# Side-chain swaps in a minibinder against an HK97 gp10 family phage protein

The target was an HK97 gp10 family phage protein from Nitrobacteraceae, or possibly a single domain of it.

Target sequence: MADDDLDSDALSDKLEQRLNDVIREQAERLSQAQRAALQSLEQSPDETGHLEESCRVEPGENELEWVVLAGGPLTTTTVREGSGEPYDYADAFEFGTSHQPARPFFYSTYNAMRDDMQKAIEDAISEVLNDD

The site combined an exposed β-strand with the faces of neighbouring helices. It was met by a minibinder of 89 residues.

Starting binder sequence: MTEEEFREEQREKLREYFEEYKEEGYLVRIEVDDDEPGGPLLLVLRAAGELIEILNAGLDEEDKPFAEAFKEAFREVFEEVFGEEEEEE

This is the structural model for those sequences.
Amino acid sequence: MADDDLDSDALSDKLEQRLNDVIREQAERLSQAQRAALQSLEQSPDETGHLEESCRVEPGENELEWVVLAGGPLTTTTVREGSGEPYDYADAFEFGTSHQPARPFFYSTYNAMRDDMQKAIEDAISEVLNDD
Amino acid sequence: MTEEEFREEQREKLREYFEEYKEEGYLVRIEVDDDEPGGPLLLVLRAAGELIEILNAGLDEEDKPFAEAFKEAFREVFEEVFGEEEEEE
Repeated sequence: MADDDLDSDALSDKLEQRLNDVIREQAERLSQAQRAALQSLEQSPDETGHLEESCRVEPGENELEWVVLAGGPLTTTTVREGSGEPYDYADAFEFGTSHQPARPFFYSTYNAMRDDMQKAIEDAISEVLNDD
Repeated sequence: MTEEEFREEQREKLREYFEEYKEEGYLVRIEVDDDEPGGPLLLVLRAAGELIEILNAGLDEEDKPFAEAFKEAFREVFEEVFGEEEEEE
């Protein structure tokens, strides 16, 4: 009933929309940078393309949430049919195992970009607040 | 209470919240979902919902002049805490 009042919603709606857009934009920048990091890393013949292809951005379950991913079905295989567990090699690529070195591309890229991402979001908020 | 007194009160409350958020870096809160070993690599990028909730609560004031005073306080404190500190030309 009171929701028909026009004054109280305009700034809040603008801010929410802008935040959603800028968080998505930053998530997509991060995913692209992760793909670029993968292109510079040495990969085995069995690994090429699948991990890079698996890098993606999806909307989260809640508003103003965006999910950056790598791995999933494209990088998942059965380690041993008798032992039963599917194995997503994205984790082993990032962190390494006793049999292979770590080749970080996912979290390390986020750590390198997080301050720039925060500033972009703050600038977007400031722009909305100052634009009236 | 006058509009100016209300505005000053809101500025003080907002400054406390915004300084906390700035210090903690919570405008974007990053969560890592790792519900199983060997699953996909995942980062959740999320805006701090507190900023919009604080704005909405202030804008739901009964009196329109008080809602406008809150909006001004919100803008002023956000610029005070997060504003660009660059030199003017």

In the starting model, strand 2 of the binder paired with the target backbone from L64 to A70. The binder's helix 2 lay along the target's N-terminal helix, and its helix 3 mainly along the C-terminal one. All structures and binding effects described here were computed, and however plausible, none was measured.

## L45F

Binder L45, in strand 2, touched target A27, V68 and M117 and shared a backbone hydrogen bond with W66. L45F was expected to leave binding about as it was. The ring added contacts with target I23, Q26, L30 and W66, but leucine probably filled this space well enough. The swap was not kept.

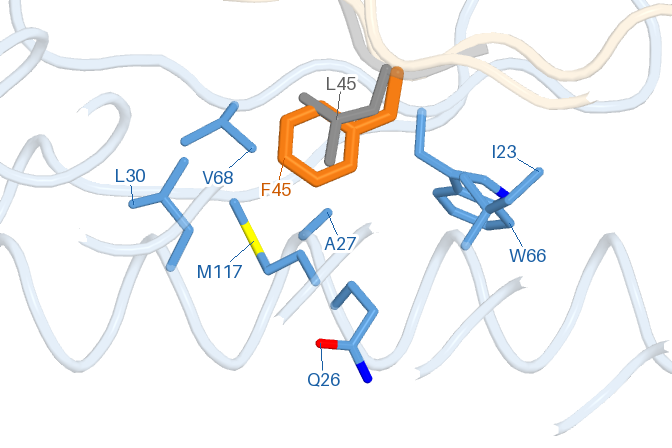
L45F beside target I23, Q26, A27, L30, W66, V68 and M117, with the old side chain gray, the new one orange and target residues blue. Here and below, any dashes link polar atoms that lie close in one sampled model; the description keeps to bonds found in a majority of the models.

## V28Y

Binder V28, in strand 1, rested against target I121. For V28Y, the predicted verdict was neutral. Tyrosine touched the same residue and found no further partner, so its extra bulk apparently offered little. Valine stayed.

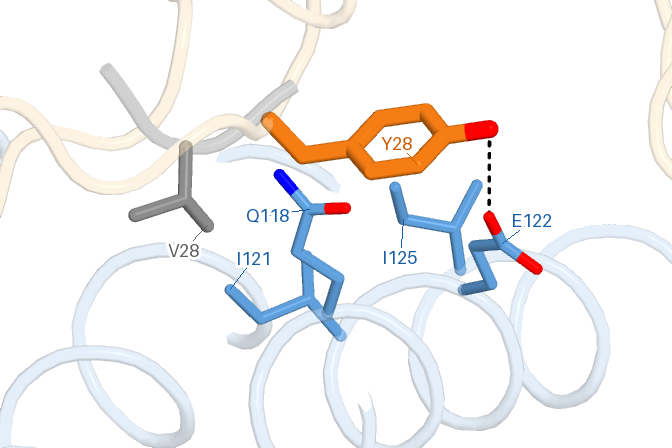
V28Y with target Q118, I121, E122 and I125.

## A47I

Binder A47, in strand 2, touched target I23 and L64 and paired with the backbone of L64. With A47I in place, the target was predicted to be engaged better than by the starting design. Isoleucine preserved these contacts and also reached target L19 and I121, while binder L45 gained target I23. The larger side chain probably filled a hydrophobic gap between the target's helices, and its β-branched shape suits a strand. This mutant became the best design so far.

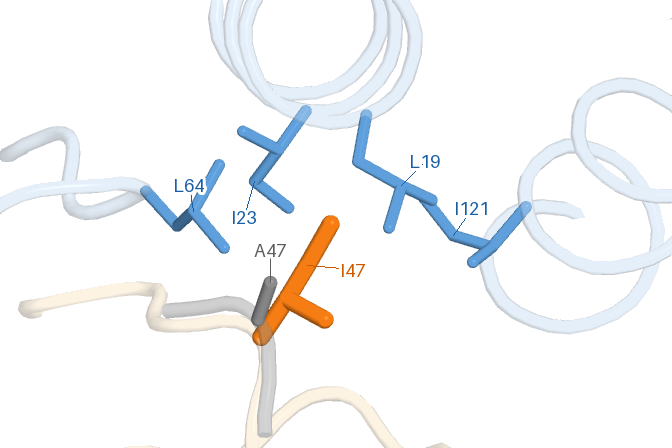
A47I with target L19, I23, L64 and I121.

## V28F

On the A47I background, V28F replaced the binder valine that touched target I121. The modelled hold on the target loosened. Phenylalanine reached target M117 and Q118 as well, while contacts made by the binder's helices were both gained and lost. These changes did not clearly explain why it fared worse when tyrosine had been tolerated earlier.

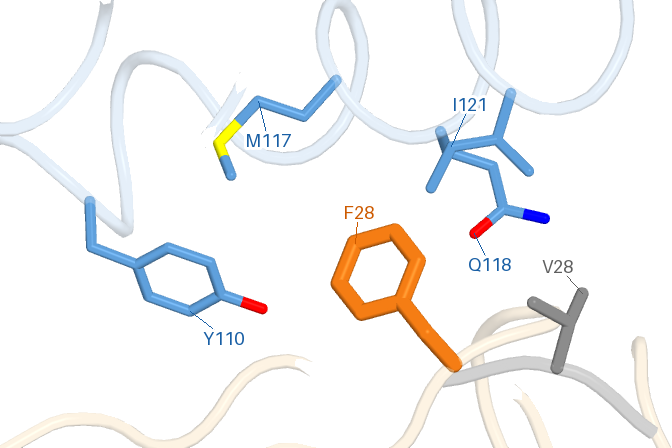
V28F with target Y110, M117, Q118 and I121, the old binder superposed on the new pose.

## I30V

Binder I30, in strand 1, had no persistent target contact at this stage. Following I30V, predicted binding was reduced. Valine touched target Y110, which did not account for the loss. The missing methyl group may have helped to position the strand, and isoleucine was retained.

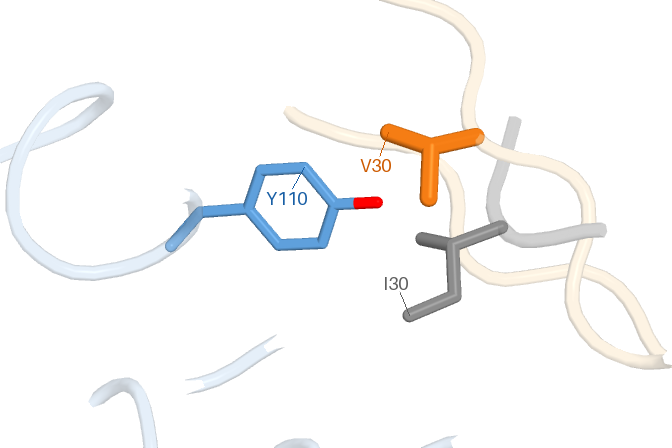
I30V with target Y110, the old binder superposed on the new pose.

## F78M

Binder F78, in helix 3, lay against target I125, S126 and L129. F78M was expected to weaken binding. Methionine exchanged those partners for target E122, and strand 2 of the binder lost some packing. A flexible chain probably covered this helical surface less well than a flat ring.

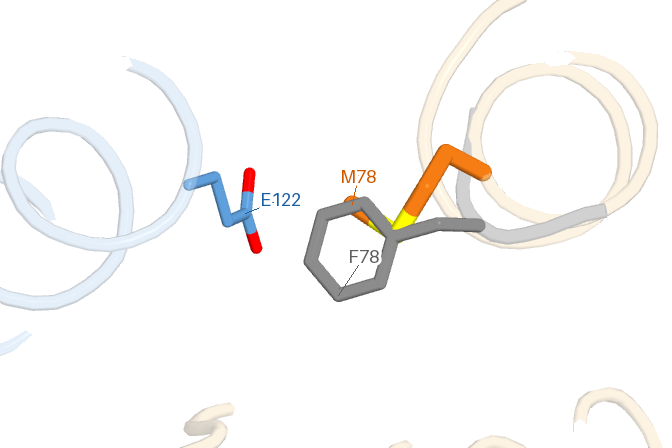
F78M with target E122, the old binder superposed on the new pose.

## F78Y

F78Y added a hydroxyl to the same binder ring that covered target I125, S126 and L129. The computed verdict was a gain. Tyrosine maintained that packing and formed a hydrogen bond to the backbone of target E122, which suggested that it supplied a polar anchor without sacrificing aromatic contact. A47I/F78Y became the best design so far.

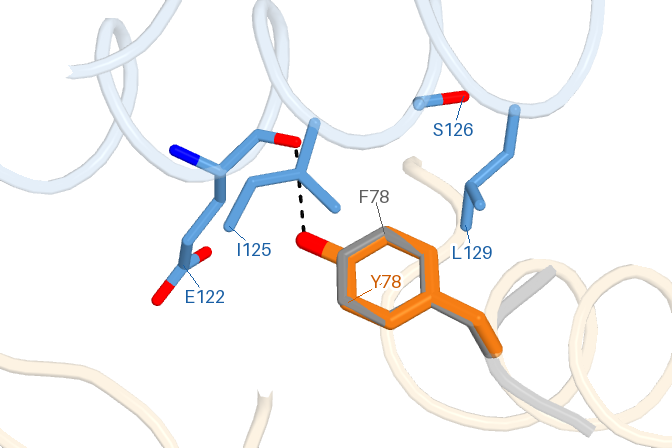
F78Y with target E122, I125, S126 and L129.

## I47P

Binder I47 contacted target L19, I23, L64 and I121 and bonded to the backbone of L64. With I47P in place, the target was predicted to be engaged far worse than by the best design so far. Both the backbone bond and the I121 contact disappeared. Proline has no amide hydrogen and fits poorly in a strand, so it probably disrupted the pairing that alanine and isoleucine allowed.

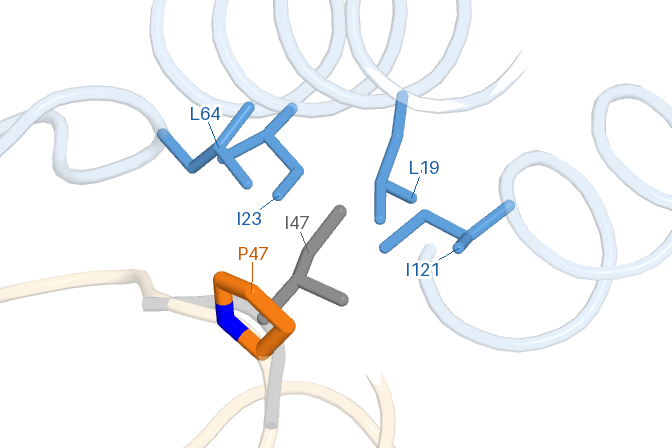
I47P with target L19, I23, L64 and I121.

## G49M

Binder G49, in the loop after strand 2, had no regular partner on the target. With G49M, the modelled hold loosened greatly. Methionine found no partner either, but binder Y78 lost its bond to target E122, and both Y78 and E79 parted from target S126. The loop may have needed glycine's backbone freedom to place the helices that followed.

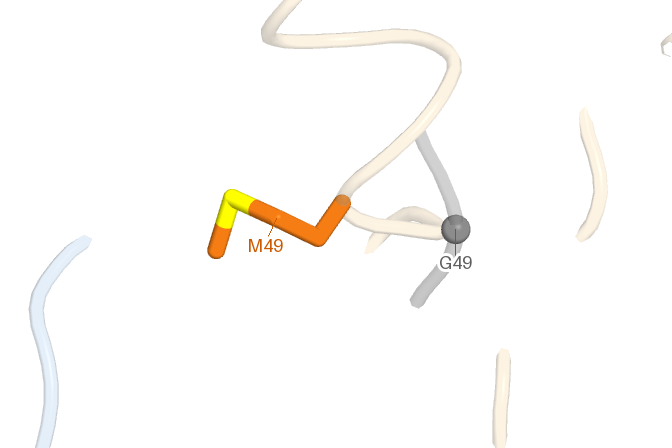
G49M with the old binder superposed on the new pose and no target residue near enough to draw.

## L45M

In the best design so far, the side chain of binder L45 touched target I23 and A27. Following L45M, predicted binding was essentially unaltered. Methionine kept these contacts and the backbone bond to target W66, and added M117. Like phenylalanine, it seemed an adequate hydrophobic substitute, but it was not carried forward.

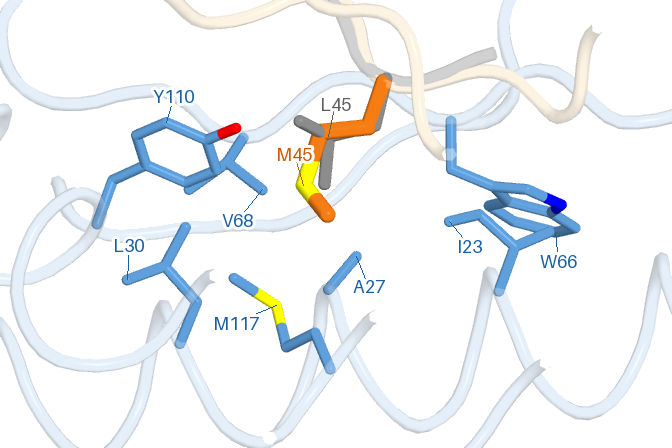
L45M with target I23, A27, L30, W66, V68, Y110 and M117.

## G38D

Binder G38, in the loop before strand 2, made no lasting contact with the target. G38D was expected to leave binding much the same. Aspartate also stayed free of the target, and its charge was presumably accommodated by solvent. Glycine remained.

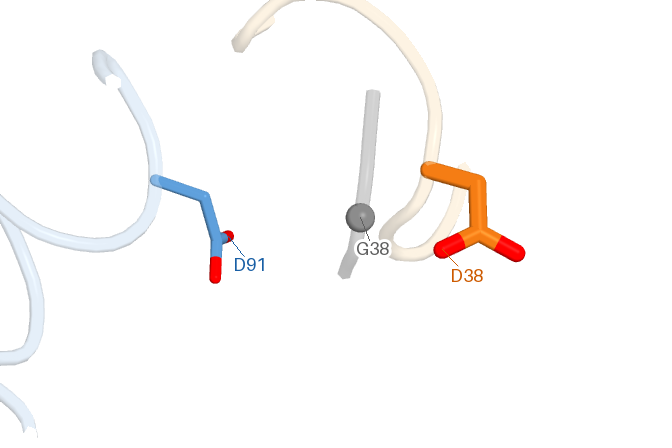
G38D with target D91.

## L45G

L45G removed the binder side chain that met target I23 and A27. The predicted verdict was a large loss. The backbone bond to target W66 survived, but the local packing vanished and the contacts of binder strand 1 shifted. Since leucine, phenylalanine and methionine had all served here, glycine probably left a cavity and made the strand too flexible.

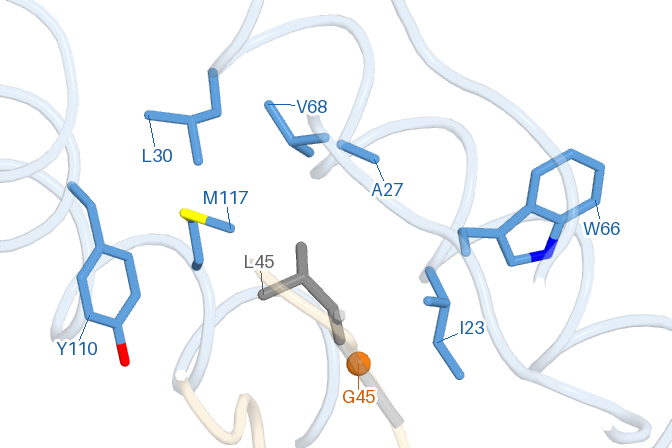
L45G with target I23, A27, L30, W66, V68, Y110 and M117.

## V44H

Binder V44, in strand 2, sat against target E65 and V67. With V44H in place, modelled engagement was far poorer than with the best design so far. Histidine still touched V67 and formed a hydrogen bond to E65, but binder strand 1 lost contacts with target I23, Q118 and I125. The new bond apparently could not replace valine's compact shape and preference for strands.

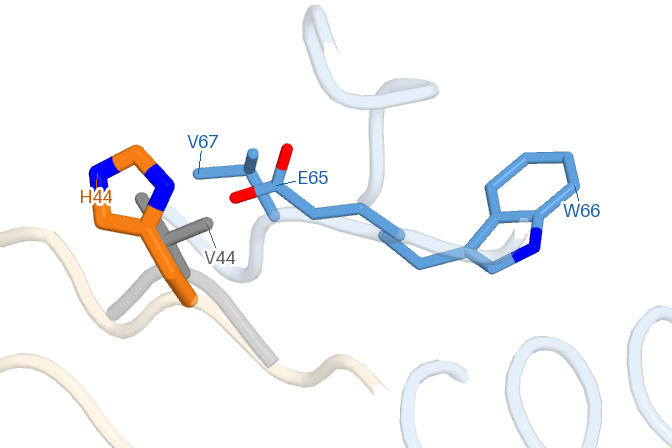
V44H with target E65, W66 and V67.

## I30S

In the A47I/F78Y model, unlike the earlier one, binder I30 touched target I23, M117 and I121, and its backbone bonded to Q118. Following I30S, predicted binding was sharply reduced. Serine held none of these contacts, and binder V28 and V32 lost theirs too. Together with I30V, this suggested that strand 1 depended on a bulky hydrophobic residue here.

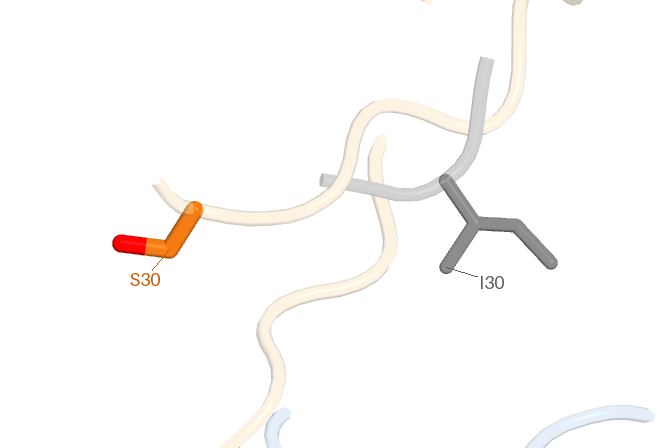
I30S with the old binder superposed on the new pose and no target residue within drawing range.

## L51W

Binder L51, in helix 2, leaned on target I125. L51W was expected to weaken binding severely. Tryptophan reached no additional target residue, while binder V28 lost target Q118 and I125, and binder I30 lost target I23. The large indole may have crowded strand 1 out of position.

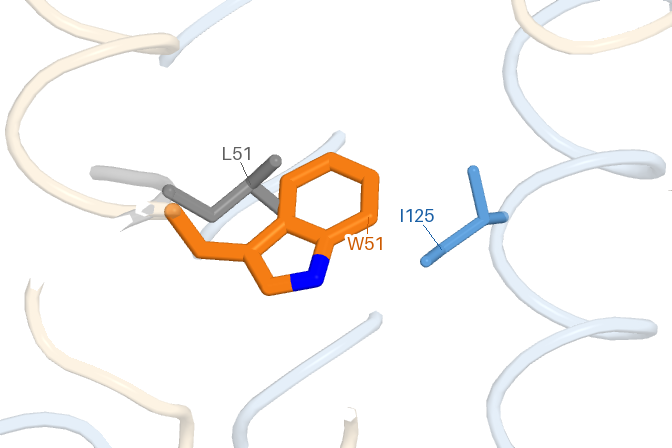
L51W with target I125, the old binder superposed on the new pose.

## L42E

Binder L42, in strand 2, covered target V67 and L69, and its backbone bonded to Y107. For L42E, the computed verdict was a heavy loss. Glutamate retained these contacts, but farther along the strand binder L45 lost target I23 and binder I47 lost its backbone bond to target L64. Placing a charge against nonpolar side chains was the likely cost.

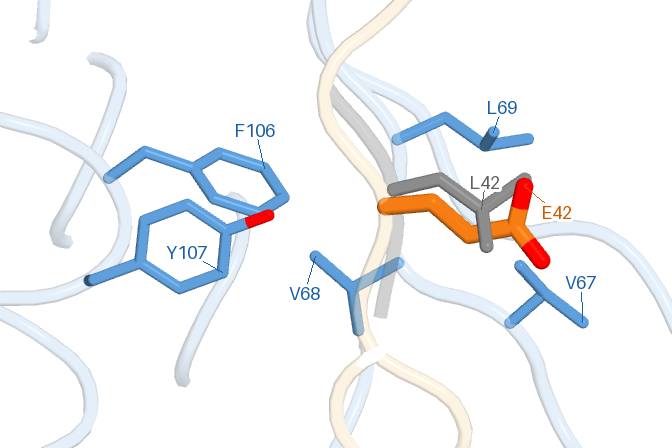
L42E with target V67, V68, L69, F106 and Y107.

## A47I/F78Y and the preferences of the target

The best design overall was A47I/F78Y. It was predicted to bind far better than the starting design, and its interface was modelled with confidence.

Final binder sequence: MTEEEFREEQREKLREYFEEYKEEGYLVRIEVDDDEPGGPLLLVLRIAGELIEILNAGLDEEDKPFAEAFKEAFREVYEEVFGEEEEEE

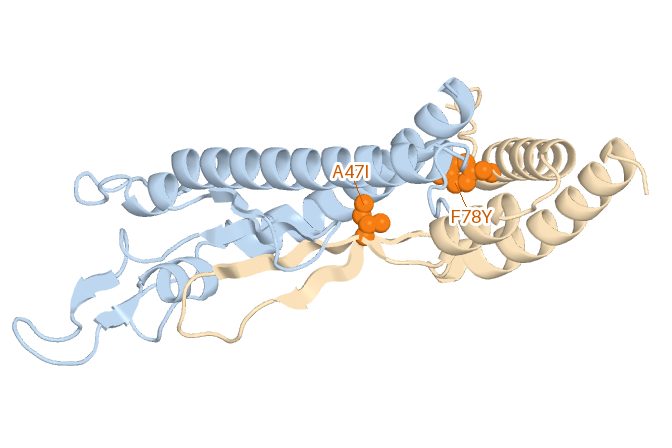
The final complex, with the target pale blue, the binder pale orange and the side chains of A47I/F78Y as orange spheres.

The predictions favored a binder whose strand, from L41 to I47, paired with the target backbone and carried mostly hydrophobic side chains. Binder L41 and L43 lay against target F106 and Y107, although neither was varied. Leucine at 42 and valine at 44 suited the surface around target V67. Position 45 accepted leucine, methionine or phenylalanine, whereas 47 did best with isoleucine reaching between the target's helices. Outside this strand, the models preferred isoleucine at binder position 30, glycine at 49, leucine at 51 and tyrosine at 78, where ring packing was joined by a hydrogen bond.

The same predictions argued against proline at 47, glycine at 45, histidine at 44 and glutamate at 42. They also disfavored shrinking residue 30, removing the ring at 78, and introducing phenylalanine at 28, methionine at 49 or tryptophan at 51. Extra contacts alone did not ensure better predicted binding. The favored swaps preserved a residue's existing interactions and added one suited to the adjacent target surface.